# Mutating a nanobody against a LuxR family regulator

The target is a LuxR family transcriptional regulator from Sphingomonadaceae, possibly a single domain of it.

Target sequence: MIRLAENAPVLTRREAEVVRLVADGYSAKEAALNLKIAPCTVERHIENVRLKTRARNRAHMIAHVVFGGLI

Starting nanobody, numbered sequentially along the chain: QVQLVESGGGMVQPGGSLRLSCAASGFTHNVILESWVRRAPGKGPEWVSTINWKGGSIDYADSVKGRFTISRDNAKNTLYLQMNSLKPEDTALYYCAKYASVGGKYQTYWGQGTQVTVSS

All structures and outcomes below are computed predictions, and none has been checked by experiment.

## Trial 1: G55H, Y106D, T108W

In the binder's CDR3, T108 rests against target V66 and F67, and Y106 grazes target D24. G55, in CDR2, has no regular partner.

Bearing these mutations, the binder is predicted to bind far less strongly, so the starting design remains the parent. No reliable bound arrangement emerges. Tryptophan may be too bulky at 108, or the new aspartate may repel target D24, but their effects cannot be separated.

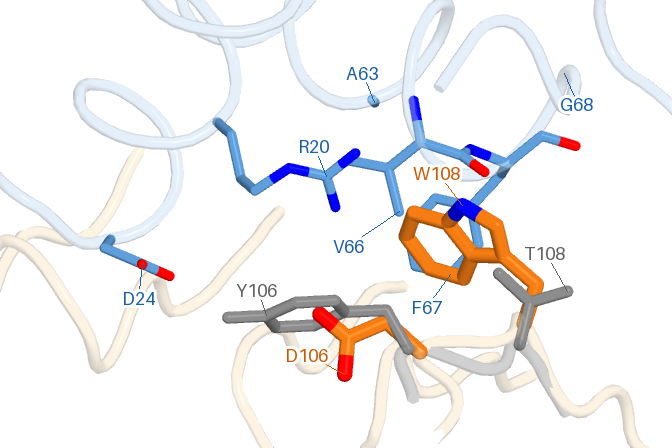
T108W and Y106D laid onto the parent's pose near target D24, V66 and F67, with old side chains gray, new ones orange and target residues blue. Throughout, dashed lines are the polar contacts of just the one model drawn; the discussion ignores those that don't recur across predictions.

## Trial 2: N30I, I32L, L33V, Y99R

Binder L33 (CDR1) and Y99 (CDR3) both lie against target V66 and F67. Elsewhere in CDR1, I32 brushes target A23 and D24, while N30 makes no lasting contact.

With these mutations present, the binder's hold is expected to loosen. The variant cannot be placed with confidence. My suspect is Y99R, which trades an aromatic ring for a charge beside hydrophobic side chains.

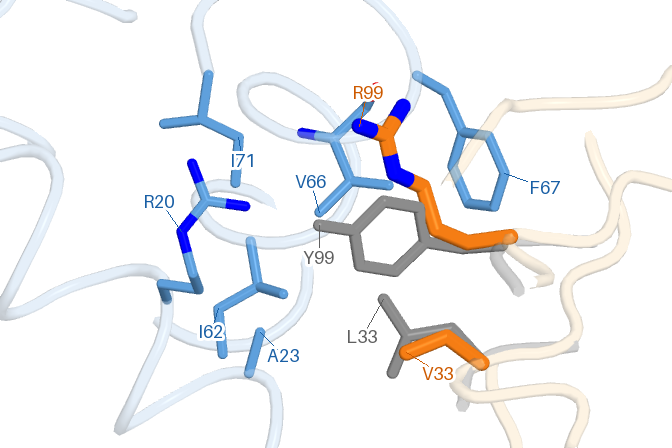
Y99R and L33V laid onto the parent's pose, with target I62, V66 and F67.

## Trial 3: A97W

Binder A97, at the base of CDR3, touches the ring of target F67.

Relative to the parent, A97W weakens the predicted association. There is no dependable pose to inspect, but a space that suits a methyl group probably cannot take an indole.

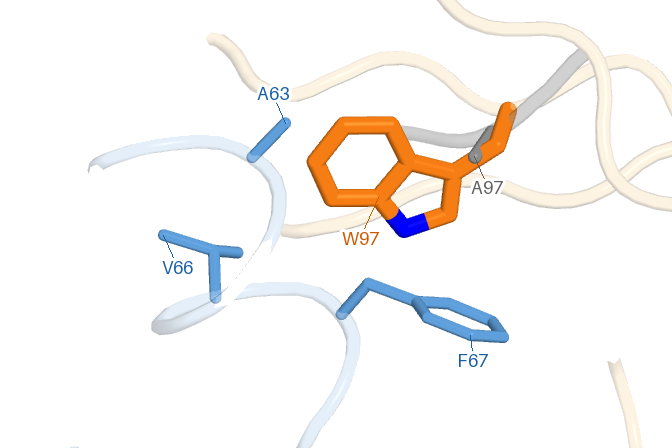
A97W with target A63, V66 and F67.

## Trial 4: I32L, L33V, N52L, K105R

Binder I32 only skims target A23 and D24, and L33 contacts target V66 and F67. Neither N52 (CDR2) nor K105 (CDR3) has a steady partner.

This variant's predicted binding is stronger than the parent's, and it becomes the new parent. L32 now packs against target D24, V33 reaches target I62 as well as V66 and F67, and L52 also meets I62. R105 stays out of contact. Binder T50 picks up target A59, binder D59 leaves that alanine to hydrogen-bond with target N57, and T108 loses target V66.

Covering target I62 with aliphatic side chains is a plausible source of the gain, though no mutation is isolated. Since I32L and L33V also appear in trial 2, that loss more likely comes from N30I or Y99R.

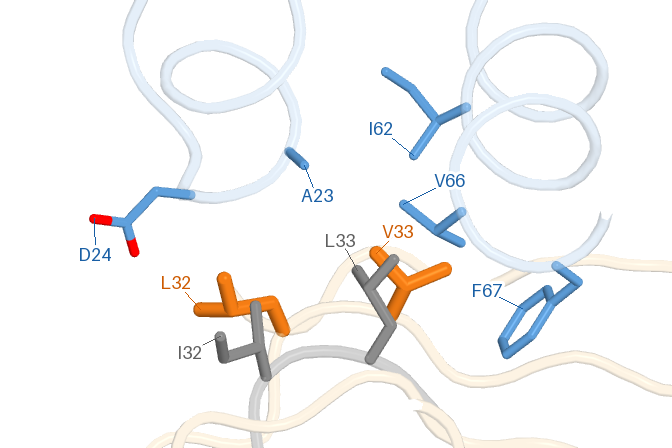
L33V and I32L with target A23, D24, I62, V66 and F67.

## Trial 5: T50V, K98F, Y99L

Binder T50, in CDR2, sits on target A59. In CDR3, K98 lightly touches target F67, while Y99 covers both V66 and F67.

Carrying these mutations, the binder is modelled as binding less strongly. V50 contacts target A59 and A63, and F98 still only grazes target F67. L99 keeps target V66 but loses F67. New contacts appear elsewhere, including binder Y106 with target R20, yet they may not make up for the lost ring-to-ring packing.

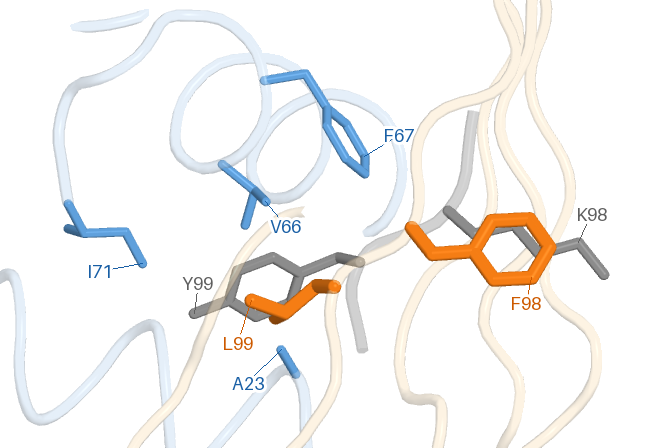
Y99L and K98F with target A23, V66, F67 and I71.

## Trial 6: S35R, T50Q, T108F

Binder S35 (CDR1) and T108 both border target F67, and T50 touches target A59.

Once these mutations are in, the predicted hold loosens sharply, and no convincing complex forms. Each puts a larger side chain where a small one already meets the target, so crowding is a reasonable guess. R35 might also bury a charge beside the target's phenyl ring.

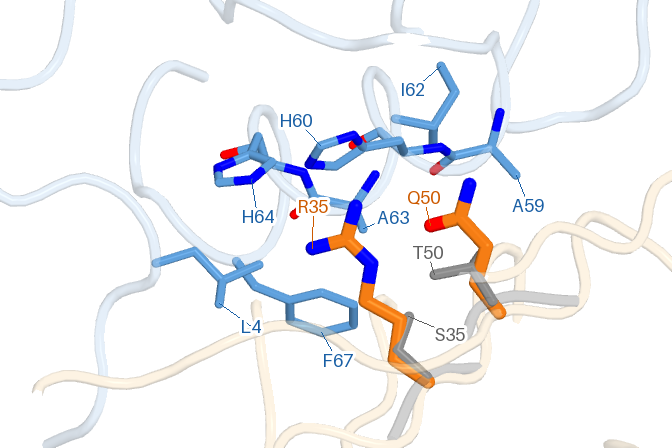
S35R and T50Q laid onto the parent's pose, near target A59, A63 and F67.

## Trial 7: T50W

Here only binder T50 changes, replacing the small side chain against target A59 with an indole.

Compared with the parent, T50W greatly weakens the computed association. The binder's placement becomes uncertain. An alanine lets a partner come close to the target's helix, and tryptophan probably blocks that approach.

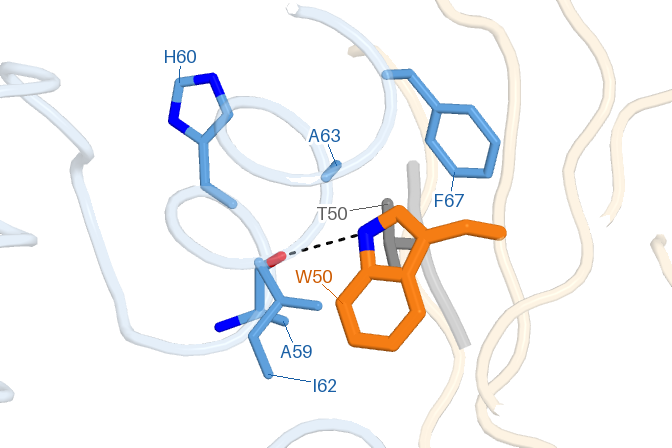
T50W with target A59, H60, I62, A63 and F67.

## Trial 8: L52R, Y99R, S101L, T108N

Binder L52 leans on target I62, Y99 on target V66 and F67, and T108 on F67. S101, in CDR3, has no consistent contact.

Predicted binding for this variant is far weaker than the parent's, with no trustworthy pose. Both arginines replace residues that cover hydrophobic surface, where shedding water from a charged group is costly. That makes them the likeliest cause.

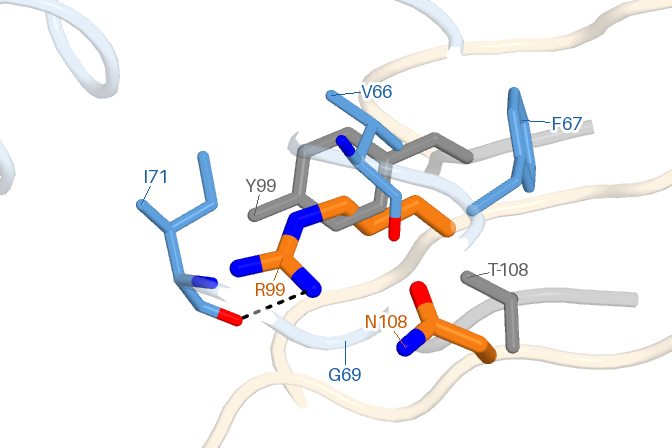
Y99R and T108N with target V66, F67, G69 and I71.

## Trial 9: T50Y

Binder T50, the neighbour of target A59, now becomes tyrosine.

Bearing T50Y, the binder is predicted to bind much less strongly. Y50 touches target A59, H60 and A63 and hydrogen-bonds to the H60 backbone, while binder D59 loses its packing against target N57. These contacts alone do not explain so large a drop. Together with T50W, the result suggests that a big ring here strains the surrounding fit, even when it finds partners of its own.

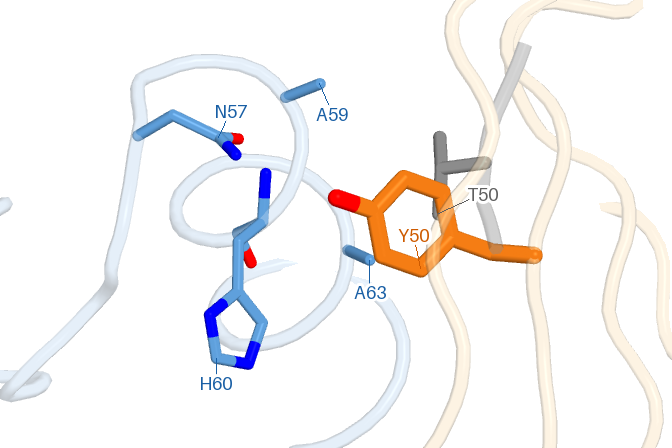
T50Y with target N57, A59, H60 and A63.

## Trial 10: L52R, Y99R, T108N

This is trial 8 without S101L. In the parent, L52 meets target I62, Y99 meets target V66 and F67, and T108 meets F67.

With this set present, the binder's hold is expected to loosen greatly, and again the bound arrangement is unresolved. S101L is therefore not needed for the loss. Charge on the hydrophobic patch remains the likely problem, although T108N is not separated from it here.

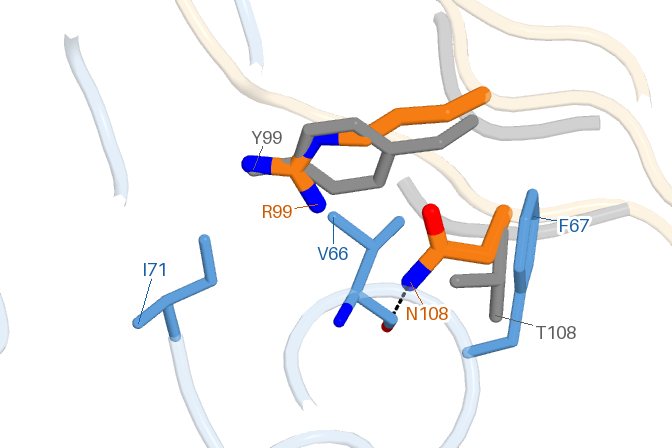
Y99R and T108N with target V66, F67 and I71.

## Trial 11: T108L

Binder T108 lies against target F67, and leucine makes the position larger and wholly nonpolar.

Relative to the parent, T108L leaves the predicted association about the same, and it is not kept. L108 reaches both target V66 and F67, but the pose shifts. Binder V37 moves from target L4 to F67, and W47 gains target I2 and A63. Meanwhile, binder V33 loses target F67 and P45 loses target I2. The gains and losses seem to cancel.

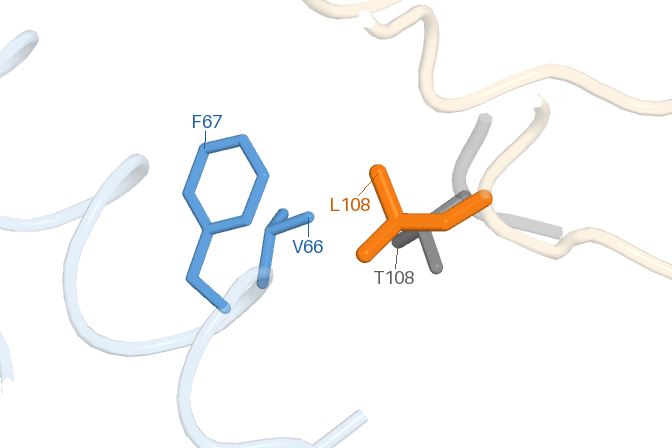
T108L with target V66 and F67.

## Trial 12: A97V

Binder A97, which touches target F67, grows into a branched valine.

The A97V variant's computed binding is weaker than the parent's. V97 still meets target F67 and W47 gains target A63, but binder V37 and W47 lose target L4, and T50 loses target A59. Even modest extra bulk appears to lever other parts of the interface apart, which fits the result for A97W.

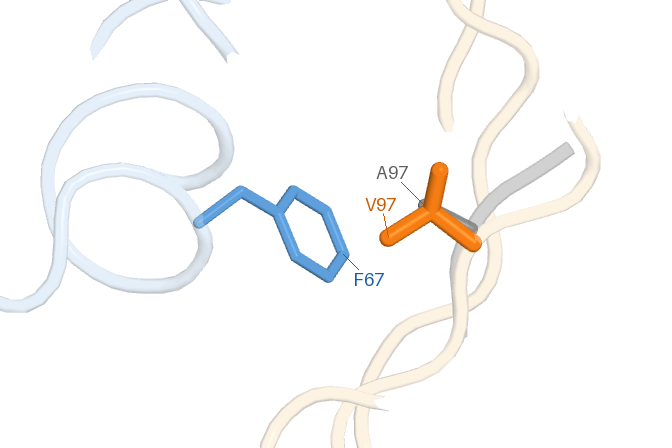
A97V beside target F67.

## Trial 13: W53I

Binder W53 sits in CDR2 next to L52 and has no steady contact with the target.

Bearing W53I, the binder is predicted to bind more strongly, and this variant becomes the parent. I53 makes no steady contact either, so the contacts do not explain the gain. An indirect effect on the shape of the loop is possible.

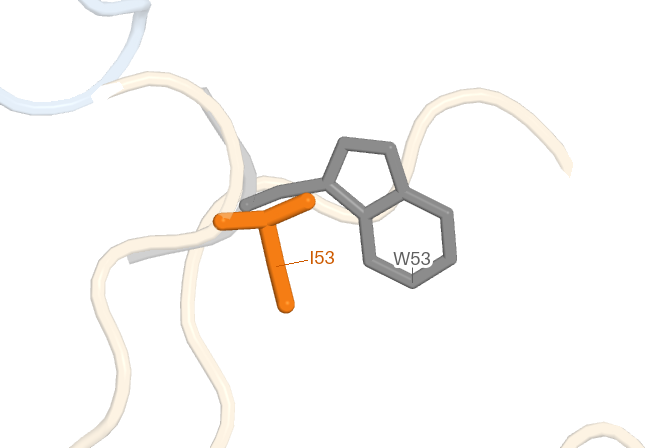
W53I, with no target residue near enough to draw.

## Trial 14: G55S, S57T, T108N

Binder G55 and S57, both in CDR2, lack regular target partners. T108 rests on target F67.

Provided these mutations are present, the hold is predicted to tighten, and all are carried into the new parent. N108 stays against target F67 and adds a hydrogen bond to the backbone of target V66. Binder V33 also firms up its contact with that valine.

An amide can satisfy a backbone polar group at the edge of a hydrophobic patch, which the leucine side chain in trial 11 cannot. That is an attractive explanation, but the CDR2 mutations may contribute. T108N now looks less likely to be behind the losses in trials 8 and 10.

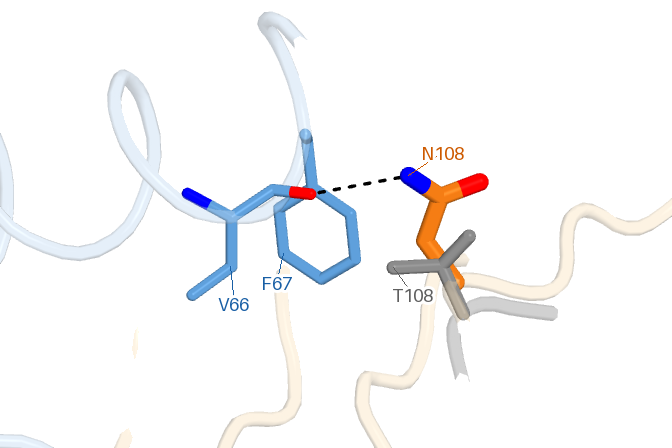
T108N with target V66 and F67.

## Trial 15: D59I, Y99L, N108V

Binder D59 hydrogen-bonds to target N57, and Y99 covers target V66 and F67. N108 bonds to the V66 backbone and touches F67.

Against the parent, these mutations weaken the modelled association by a wide margin. I59 packs against target A59 and H60, L99 keeps only target V66, and V108 only target F67. Both hydrogen bonds are gone. Nearby contacts rearrange, with binder W47 and T50 moving from target A59 to A63. Aliphatic side chains are apparently poor substitutes for these polar and aromatic groups, though each mutation's share is unknown.

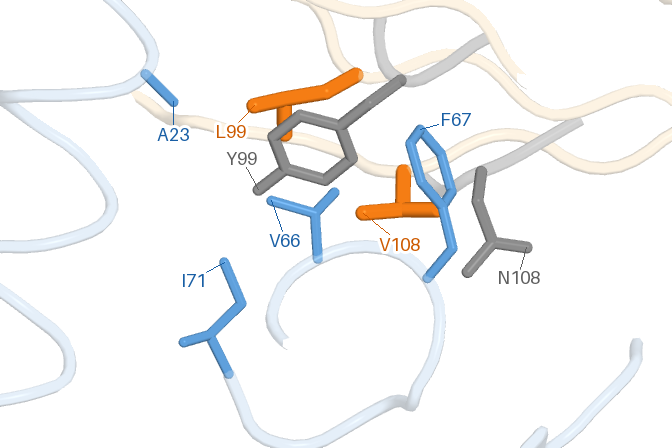
Y99L and N108V with target A23, V66, F67 and I71.

## Trial 16: H29L, Y99R, R105I

Binder H29 (CDR1) and R105 (CDR3) make no lasting contacts, whereas Y99 lies across target V66 and F67.

This variant's predicted binding is far weaker than the parent's. L29 and I105 stay off the target. R99 keeps target V66, loses F67 and forms a salt bridge with target D24. However, binder K54 loses its own salt bridge to D24, and V33 loses target V66. The arginine thus seems to give up aromatic packing merely to replace an existing ion pair.

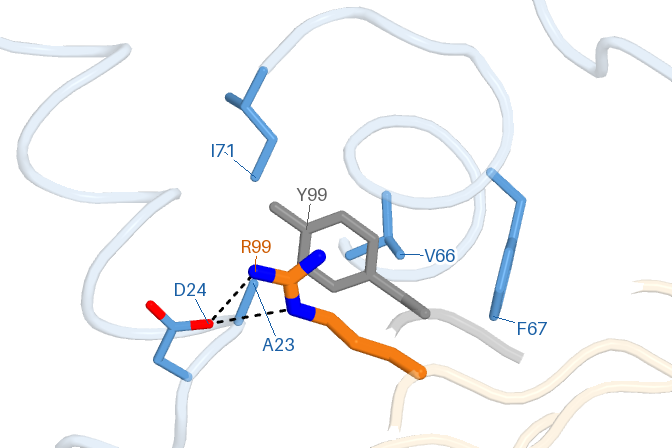
Y99R with target A23, D24, V66, F67 and I71.

## Trial 17: T28I

Binder T28, in CDR1, has no regular contact with the target.

Bearing T28I, the binder is expected to bind with about the same strength, so the parent stays. I28 finds no partner either. Binder Y106 gains a contact with target R20, to no evident benefit.

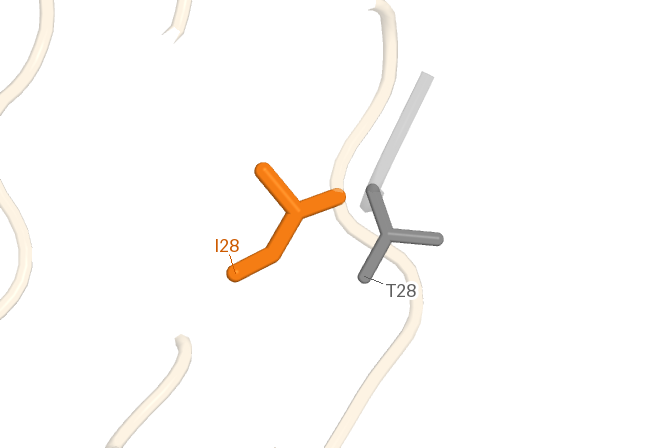
T28I, with no target residue close enough to show.

## The best design

The best design is the parent from trial 14, carrying I32L, L33V, N52L, W53I, G55S, S57T, K105R and T108N. It is predicted to bind far better than the starting nanobody, and its interface is modelled with confidence.

Final sequence: QVQLVESGGGMVQPGGSLRLSCAASGFTHNVLVESWVRRAPGKGPEWVSTILIKSGTIDYADSVKGRFTISRDNAKNTLYLQMNSLKPEDTALYYCAKYASVGGRYQNYWGQGTQVTVSS

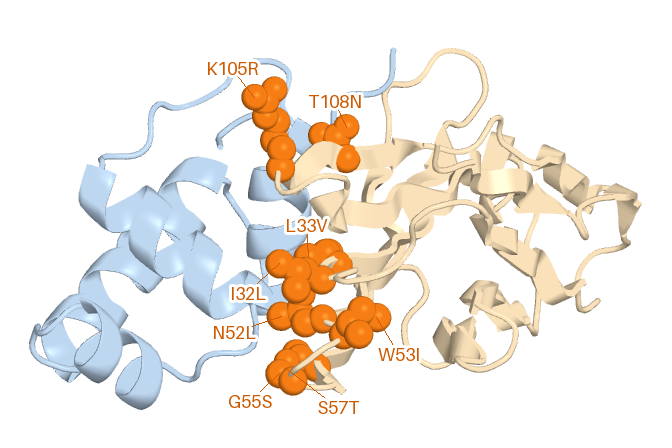
The whole final complex, with the target pale blue, the binder pale orange and side chains that differ from the start as orange spheres.

## What this target wants from a binder

The predictions favor a close, largely hydrophobic fit around the target helix bearing A59, I62, V66 and F67. Binder V33, S35, A97, Y99, N108 and W110 surround target F67, while the aliphatic V33 and L52 cover target I62. The binder's framework matters too: V37, P45, W47, Y95 and W110 together receive target I2 and L4, and W47 also meets target A59 and H60.

Within this core, the predictions favor small residues at binder positions 50 and 97, where every single mutation to something larger lowers predicted binding. They also favor keeping tyrosine at 99. Every variant that replaces it fares worse, although it is never changed alone.

Around the rim, the favored design uses polar side chains with specific partners. Binder K54 and D62 form salt bridges with target D24 and R56, respectively. Binder D59 hydrogen-bonds to target N57, and N108 to the backbone of target V66. Isoleucine is preferred over tryptophan at binder position 53, for reasons the contacts do not reveal.

The predictions argue against large rings at 50 and extra bulk at 97. On the less direct evidence of combined mutations, they also argue against arginine at 35, 52 or 99, aromatics at 108, and swapping the rim's hydrogen bonds for hydrophobic contacts.